The target is a Cro/CI family transcriptional regulator from Pseudomonadota, possibly a single domain of it, with the sequence MKELIAYLNQLEPDQRVDFCTRCGTSVGYIRKASSIGQRLGESLCINIERESNQLIRCETLRPDVDWGYIRNTAA

The starting binder is a nanobody (VHH) with the sequence QVQLQESGGGLVQPGSSLRLSCAASGFTFDKYFMHWVRQAPGKGPEWVSSIMGVLGLSNYATSVKGRFSISRDNPSKTLYLQMNSLRPEDSAVYYCAASKAFYPYTYGGEFDYRGQGTQVTVSS

Modelled complex:
């Protein structure tokens, strides 16, 4: 989560809103999830990785999920 | 008066290493995503690597992943590219670039600033 918060903080305010909207979430949701230690859903993690141009990786956001298996079994 | 000045290019043999540097001035360095882009003769520009302003999170083109390492030193406003296991296909002019945003899959994600480039030539 600290990596995602640092990424958001580097963006200008309008770019933060745009990024979160493209991920299907909001800046407020991400900041609250960070504050209370709530895990992000897998689909949201995938969107974050895509929309951050892979600077923020699913493995960083949810290390408990076997992303390596999923990446290696795609058809 | 934004300046990006690349250095460290040269002529080397396959398998060699080079370290490129990019000295930046005239903007708030740590607020920008920094990038390396290369262009070989007769080809379009190819994105090589990017790094965000803090925490050093970075990504690489698949063609260089595992061989190249991007880094930055925010106090000295310097961007680096360590290139190992160089191949003839890595020969290009390497440009340092800066942007406030770095969106995926956008061909309109223009860099705000770009340097003059440094030539890297890998040949036997």
């Amino acid at each position: 989560m600290k990596e995602l918060i640092a990424y958001l903080n580097q963006l200008e305010p309008d770019q933060r809103v745009d990024f979160c909207t493209r991920c299907g979430t909001s800046v407020g949701y991400i900041r609250k999830a960070s504050s209370i230690g709530q895990r992000l859903g897998e689909s949201l993690c995938i969107n974050i990785e895509r929309e951050s141009n892979q600077l923020i990786r699913c493995e960083t956001l949810r290390p408990d999920v076997d992303w390596g298996y999923i990446r290696n079994t795609a058809a | 008066q934004v300046q990006l000045q690349e250095s460290g290019g040269g002529l080397v043999q396959p398998g060699s290493s080079l370290r490129l540097s990019c000295a930046a001035s005239g903007f708030t360095f740590d607020k920008y995503f920094m990038h390396w882009v290369r262009q070989a003769p007769g080809k379009g520009p190819e994105w090589v690597s990017s790094i965000m302003g803090v925490l050093g999170l970075s990504n690489y083109a698949t063609s260089v992943k595992g061989r190249f390492s991007i880094s930055r030193d925010n106090p000295s406003k310097t961007l680096y590219l360590q290139m190992n296991s160089l191949r003839p296909e890595d020969s290009a002019v390497y440009y340092c670039a800066a942007s406030k945003a770095f969106y995926p899959y956008t061909y309109g994600g223009e860099f705000d600033y770009r340097g003059q480039g440094t030539q890297v030539t890998v040949s036997s």

The site spans helices and loops of the target. Binder F33, in CDR1, rests against target Y7, Q10, L11 and L55, while CDR2 covers target E3, A6 and Y7 and hydrogen bonds to Q10 and N53. CDR3 reaches target E12, R22, E51, N53 and L55. Residues are numbered sequentially along each chain, without an antibody numbering scheme. All structures and outcomes here are computed rather than measured, so every effect on binding is a prediction. Each variant is built on, and compared with, the best design so far, called the parent sequence.

What does K100V do in the binder's CDR3?

K100V scores about level with the parent sequence and is not kept. The lysine lies against target E12 and forms a salt bridge with it, whereas valine only grazes Q10, L11 and Q15. The charge pair seems to contribute little overall, as is common when water competes for both partners.

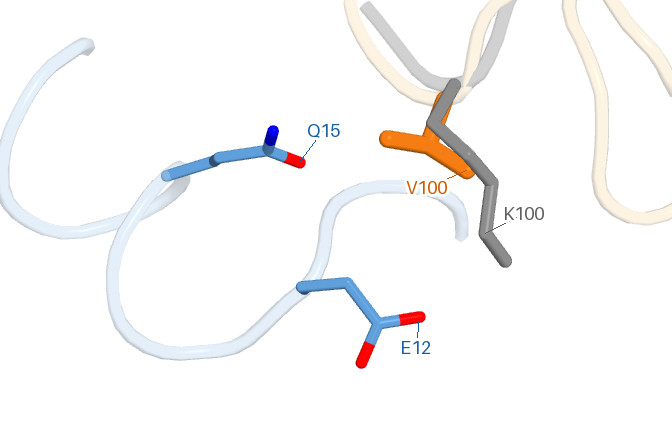
K100V is shown with the old side chain in gray, the new one in orange, and target E12 and Q15 in blue. Only one of the repeated predictions is pictured each time, with dashes for its possible hydrogen bonds; the description keeps to bonds found in a majority of the models.

What happens when Y103G removes a side chain from the same loop?

Y103G makes no clear difference in the prediction, and tyrosine stays. Glycine gives up the ring's contact with target R22 but preserves the backbone hydrogen bond to N53, which needs no side chain. This suggests that the contact with R22 is dispensable here.

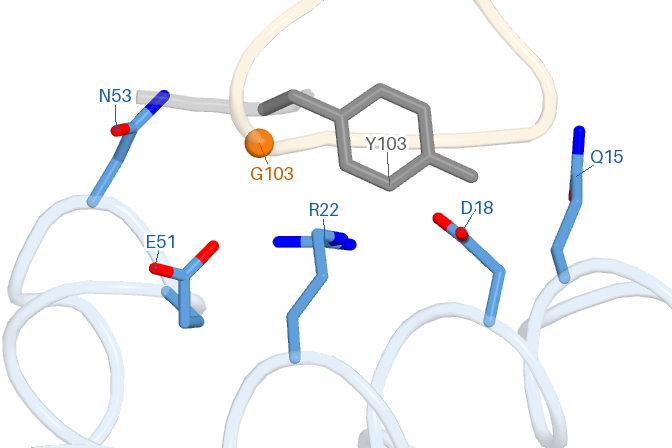
Binder edit Y103G is shown among target Q15, D18, R22, E51 and N53.

How does the binder respond to F33Y in CDR1?

F33Y scores far below the parent sequence and is dropped. Phenylalanine sits among target Y7, Q10, L11 and L55, a largely nonpolar cluster. Tyrosine adds only a hydroxyl, which may lack room or a hydrogen-bonding partner there. The variant cannot be placed reliably on the target, so that explanation is an inference from the parent structure.

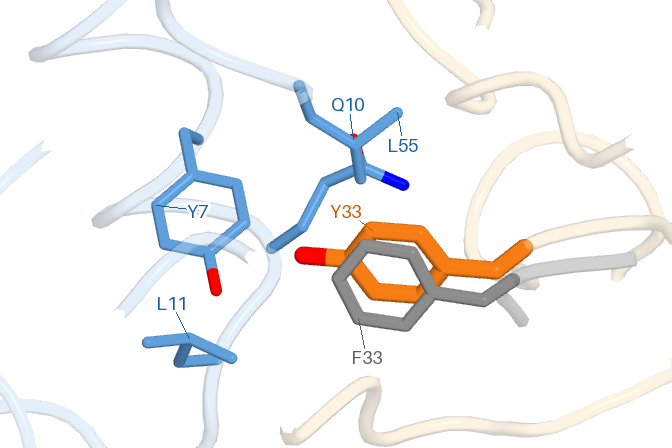
Target Y7, Q10, L11 and L55 are drawn around binder edit F33Y.

What comes of M52L, which exchanges one hydrophobic residue for another in CDR2?

M52L comes out behind in the prediction, so methionine remains. It lies across target A6 and Y7, while the leucine variant has no dependable modeled position. Leucine is branched and has less reach, and it may follow this helix surface less well than the flexible methionine chain.

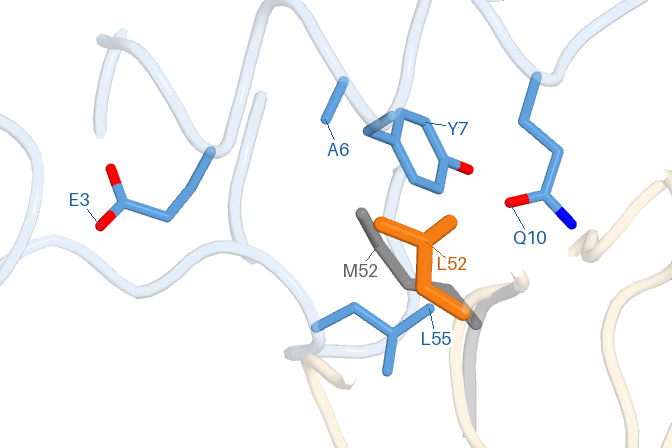
Binder edit M52L appears with target E3, A6, Y7, Q10 and L55.

What if F33W puts a larger ring in CDR1?

F33W falls far behind the parent sequence in the prediction and is discarded. Phenylalanine's defined seat against target Y7, Q10, L11 and L55 gives way to a complex too uncertain to interpret. Tryptophan, like tyrosine, adds both bulk and a polar group, and either could be unwelcome in this cluster.

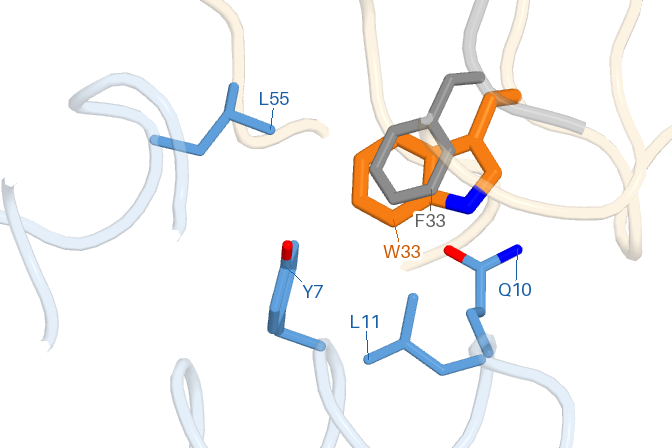
Binder edit F33W is shown beside target Y7, Q10, L11 and L55.

How does K100L fare in CDR3?

K100L roughly ties with the parent sequence, which keeps its lysine. Leucine loses the salt bridge to target E12 and only brushes L11 and Q15. Meanwhile binder K31 forms its own salt bridge with E12 and a backbone hydrogen bond to target Q10. These might compensate, although valine is tolerated without them, so the simpler reading is that binder position 100 is undemanding.

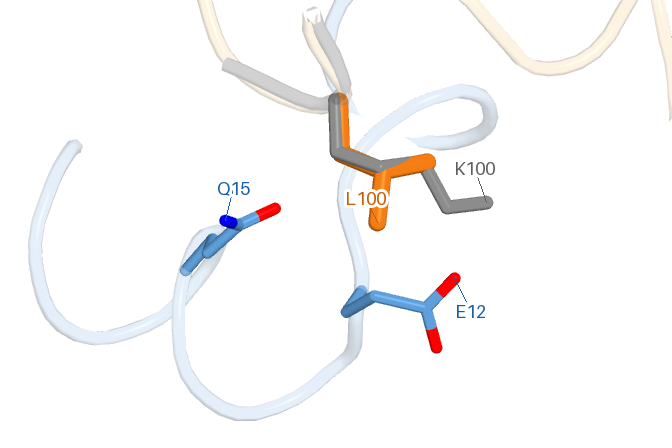
Target E12 and Q15 accompany binder edit K100L.

What is the effect of F102R, which brings a positive charge into CDR3?

F102R scores below the parent sequence and is set aside. Phenylalanine presses against target N53 and L55, but the arginine variant yields no trustworthy arrangement to compare. A long, charged side chain is plausibly a poor partner for the target's nonpolar L55.

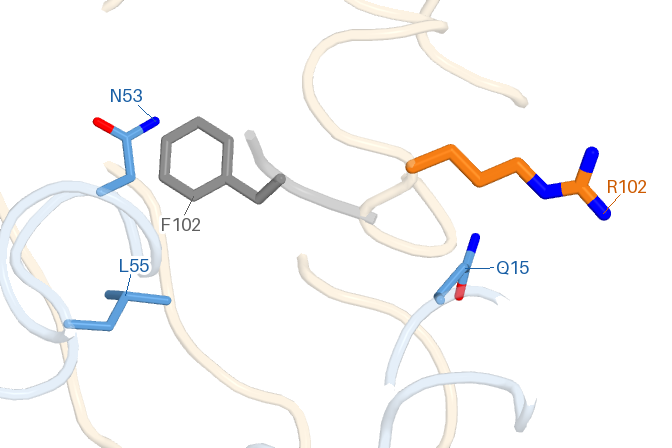
The F102R variant is laid onto the earlier design's pose, with target Q15, N53 and L55 drawn.

And what of P104R, a little farther along the loop?

P104R comes out ahead in the prediction and becomes part of the parent sequence. Proline simply rests against target E51. Arginine keeps that contact and adds a salt bridge and a backbone-to-backbone hydrogen bond with E51. It also lies against target R50, despite their like charges, while binder Y103 loses its contact with target R22. The gain may come from the charge pairing or from replacing proline, which restricts the backbone and has no amide hydrogen to donate. This variant cannot separate those effects.

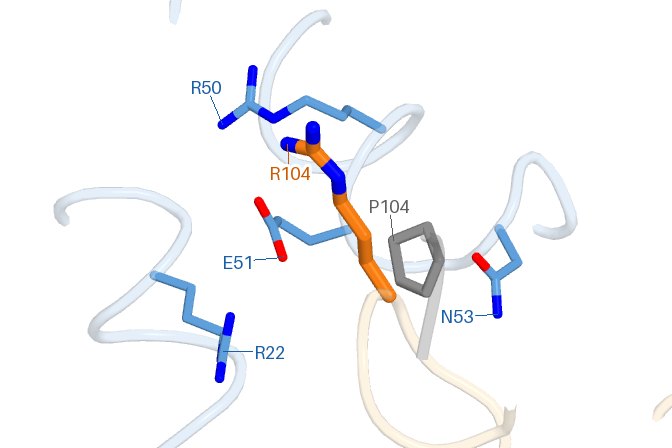
Binder edit P104R is shown with target R22, R50, E51 and N53.

What does L55M change in the binder's CDR2?

L55M scores about the same as the parent sequence, which now carries R104, and is not adopted. The binder's leucine covers target E3 and A6, and methionine touches both while extending to K2. Reaching farther toward the target's N terminus brings no evident benefit, perhaps because that edge is exposed and mobile.

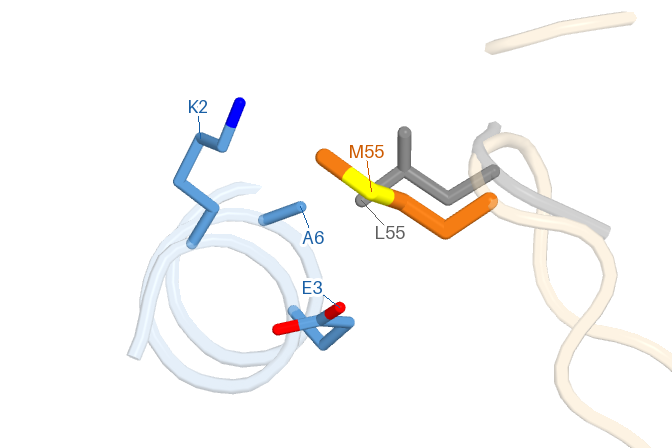
Binder edit L55M appears beside target K2, E3 and A6.

What happens when F33S puts a small polar residue in CDR1?

With F33S, the design scores far below the parent sequence, so phenylalanine is retained. The variant's placement is unresolved, but serine is too small to replace a ring spanning target Y7, Q10, L11 and L55. Taken with tyrosine and tryptophan, it suggests that this spot favors a wholly nonpolar side chain of about phenylalanine's size.

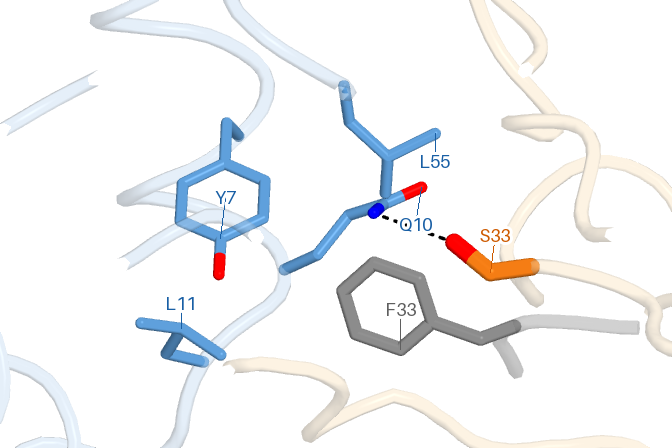
Binder edit F33S is drawn with target Y7, Q10, L11 and L55.

How does M52Q in CDR2 compare?

M52Q comes out behind the parent sequence in the prediction and is not carried forward. Methionine's contacts with target A6 and Y7 have no reliable counterpart in the uncertain variant model. Glutamine has similar length but a polar tip, whereas leucine has similar chemistry but a different shape. Since both fall short, shape and hydrophobicity probably matter together.

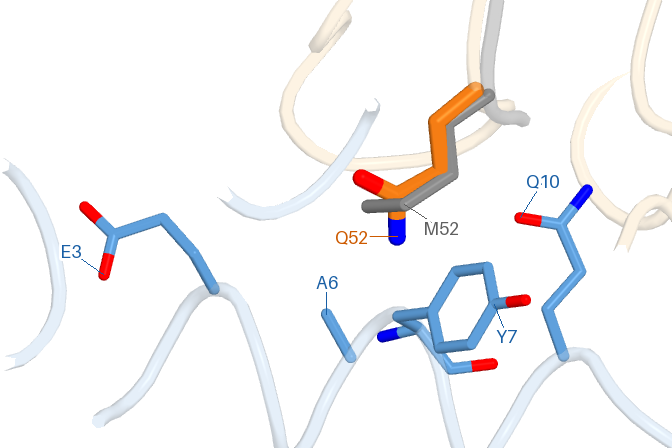
Target E3, A6, Y7 and Q10 are shown around binder edit M52Q.

What follows from S58A, also in CDR2?

S58A leaves the prediction essentially unchanged, and serine stays. Serine makes only glancing contact with target Q54 and L55, and alanine just skims the latter. The hydroxyl appears to do little at this margin of the interface.

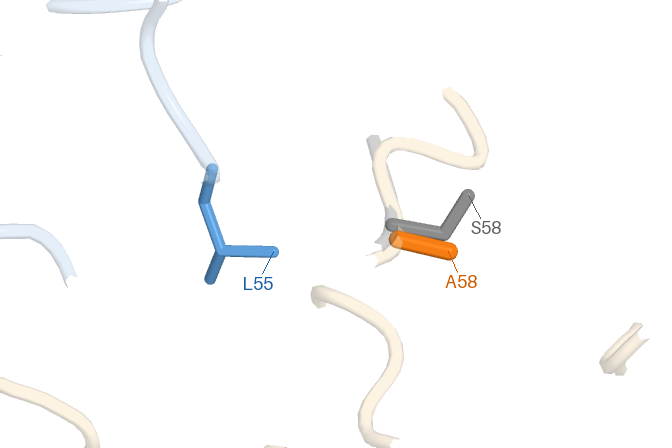
Binder edit S58A is shown near target L55.

What does S50K do at the start of CDR2?

S50K scores below the parent sequence and is dropped. Serine hardly reaches target L55, while lysine settles against it, as does binder L57. Elsewhere, binder R104 is no longer close to the like charge of target R50, but it also stops packing against E51. The contacts alone do not explain the decline. Possible causes include the cost of placing a charge beside a leucine and the disturbance around R104.

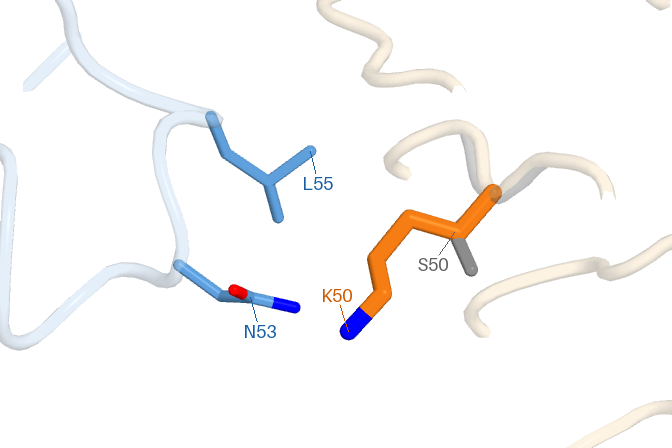
Binder edit S50K appears with target N53 and L55.

How does D30G in CDR1 turn out?

D30G comes out about even in the prediction, so aspartate is kept. Both residues make only faint contact with target Q10. Neither the lost negative charge nor the added backbone freedom seems to matter much at this peripheral position.

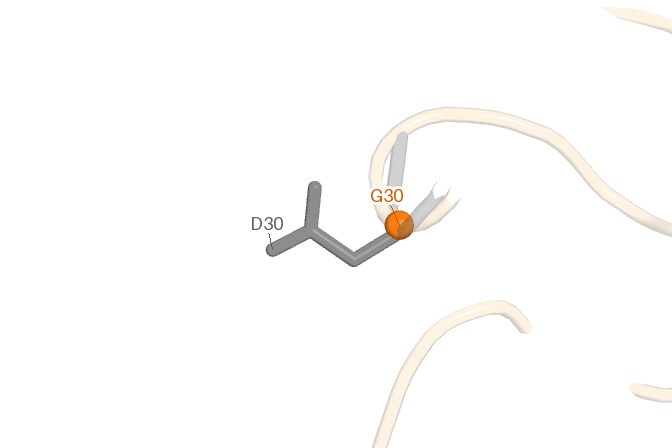
Binder edit D30G is shown with no target residue close enough to be drawn.

What happens when N59S shortens a polar side chain in CDR2?

N59S scores above the parent sequence and is carried forward alongside P104R. Like asparagine, serine hydrogen bonds to the backbone of target N53, and it also fits against Q54. Binder K65, in the framework, gains a hydrogen bond to that same glutamine. The shorter side chain may let this face of the nanobody sit closer to the target loop while preserving its polar anchor.

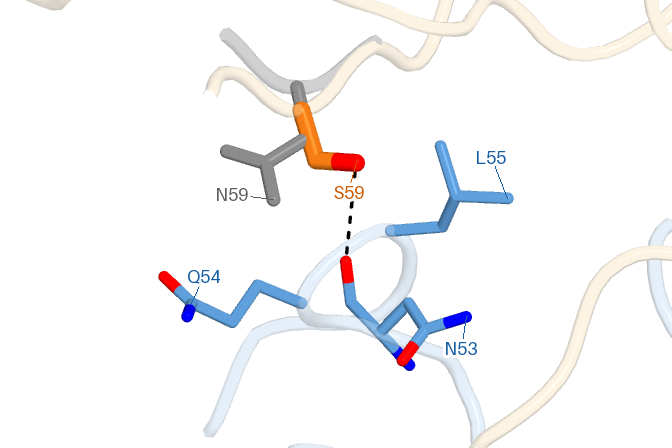
Binder edit N59S is drawn beside target N53, Q54 and L55.

What is the result of F102S in CDR3?

F102S scores on a par with the updated parent sequence and is not taken up. In that parent, phenylalanine contacts target N53 and L55, and its backbone hydrogen bonds to Y7. Serine hydrogen bonds to Y7 but gives up the packing. Binder K65 also loses its bond to target Q54, and binder Y103 loses its contact with Q15 and its backbone bond to N53. The contacts do not explain why so much loss costs so little, but the aromatic ring is evidently not required in the prediction.

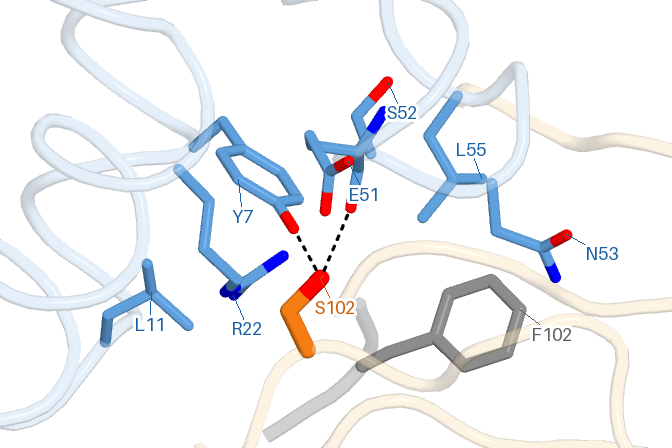
Binder edit F102S is shown among target Y7, L11, R22, E51, S52, N53 and L55.

How does F102V fare at the same position?

F102V comes out ahead in the prediction and is kept. Valine maintains the packing against target N53 and L55, though without the backbone bond to Y7. Binder W47, in the framework, now meets target N53, and binder A101 meets Q15. In exchange, binder K31 loses a backbone hydrogen bond to target Q10, and binder Y103 loses its Q15 contact and its backbone bond to N53. With arginine behind and serine level, a plausible reading is that a compact side chain lets its neighbors settle in, and that valine does so while retaining the nonpolar contact that serine gives up.

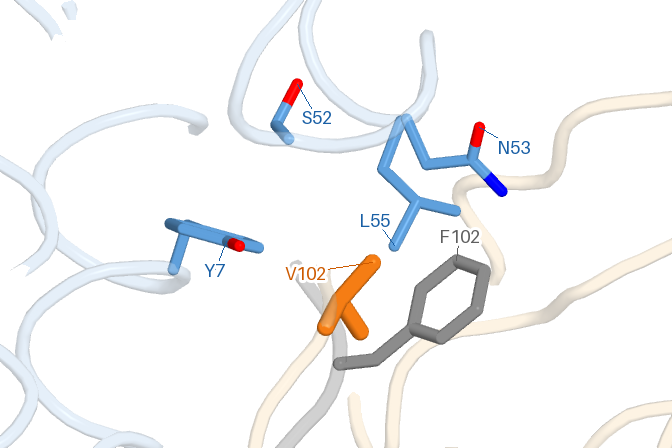
Binder edit F102V appears with target Y7, S52, N53 and L55.

Which design is best overall?

The P104R/N59S/F102V design scores far above the starting nanobody, with moderate confidence in its predicted interface. Its sequence is QVQLQESGGGLVQPGSSLRLSCAASGFTFDKYFMHWVRQAPGKGPEWVSSIMGVLGLSSYATSVKGRFSISRDNPSKTLYLQMNSLRPEDSAVYYCAASKAVYRYTYGGEFDYRGQGTQVTVSS

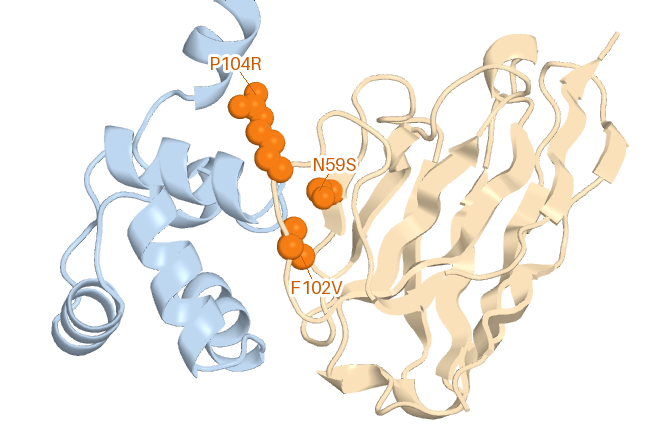
The whole final complex is shown with the target in pale blue, the binder in pale orange, and the side chains changed by P104R/N59S/F102V as orange spheres.

What does this target want from a binder?

The predictions favor a closely fitted nonpolar center: phenylalanine at binder position 33 against target Y7, Q10, L11 and L55, and methionine at binder position 52 across target A6 and Y7. Along the target stretch from R50 to L55, they favor a small hydrogen-bonding serine at binder position 59, a compact hydrophobic valine at 102, and arginine over proline at 104. In the final model R104 still lies against target R50 but shows no salt bridge to E51, so its advantage cannot safely be assigned to charge pairing.

The predictions argue against enlarging binder F33 or making it small and polar, against branching or polarity at binder position 52, and against long, positively charged side chains at binder positions 50 and 102, both near target L55. Binder positions 30, 55, 58, 100 and 103 tolerate the edits tried without gaining from them. Added contacts alone are a poor guide here, and the predictions favor side chains whose size and chemistry suit the surface around target Y7, N53 and L55.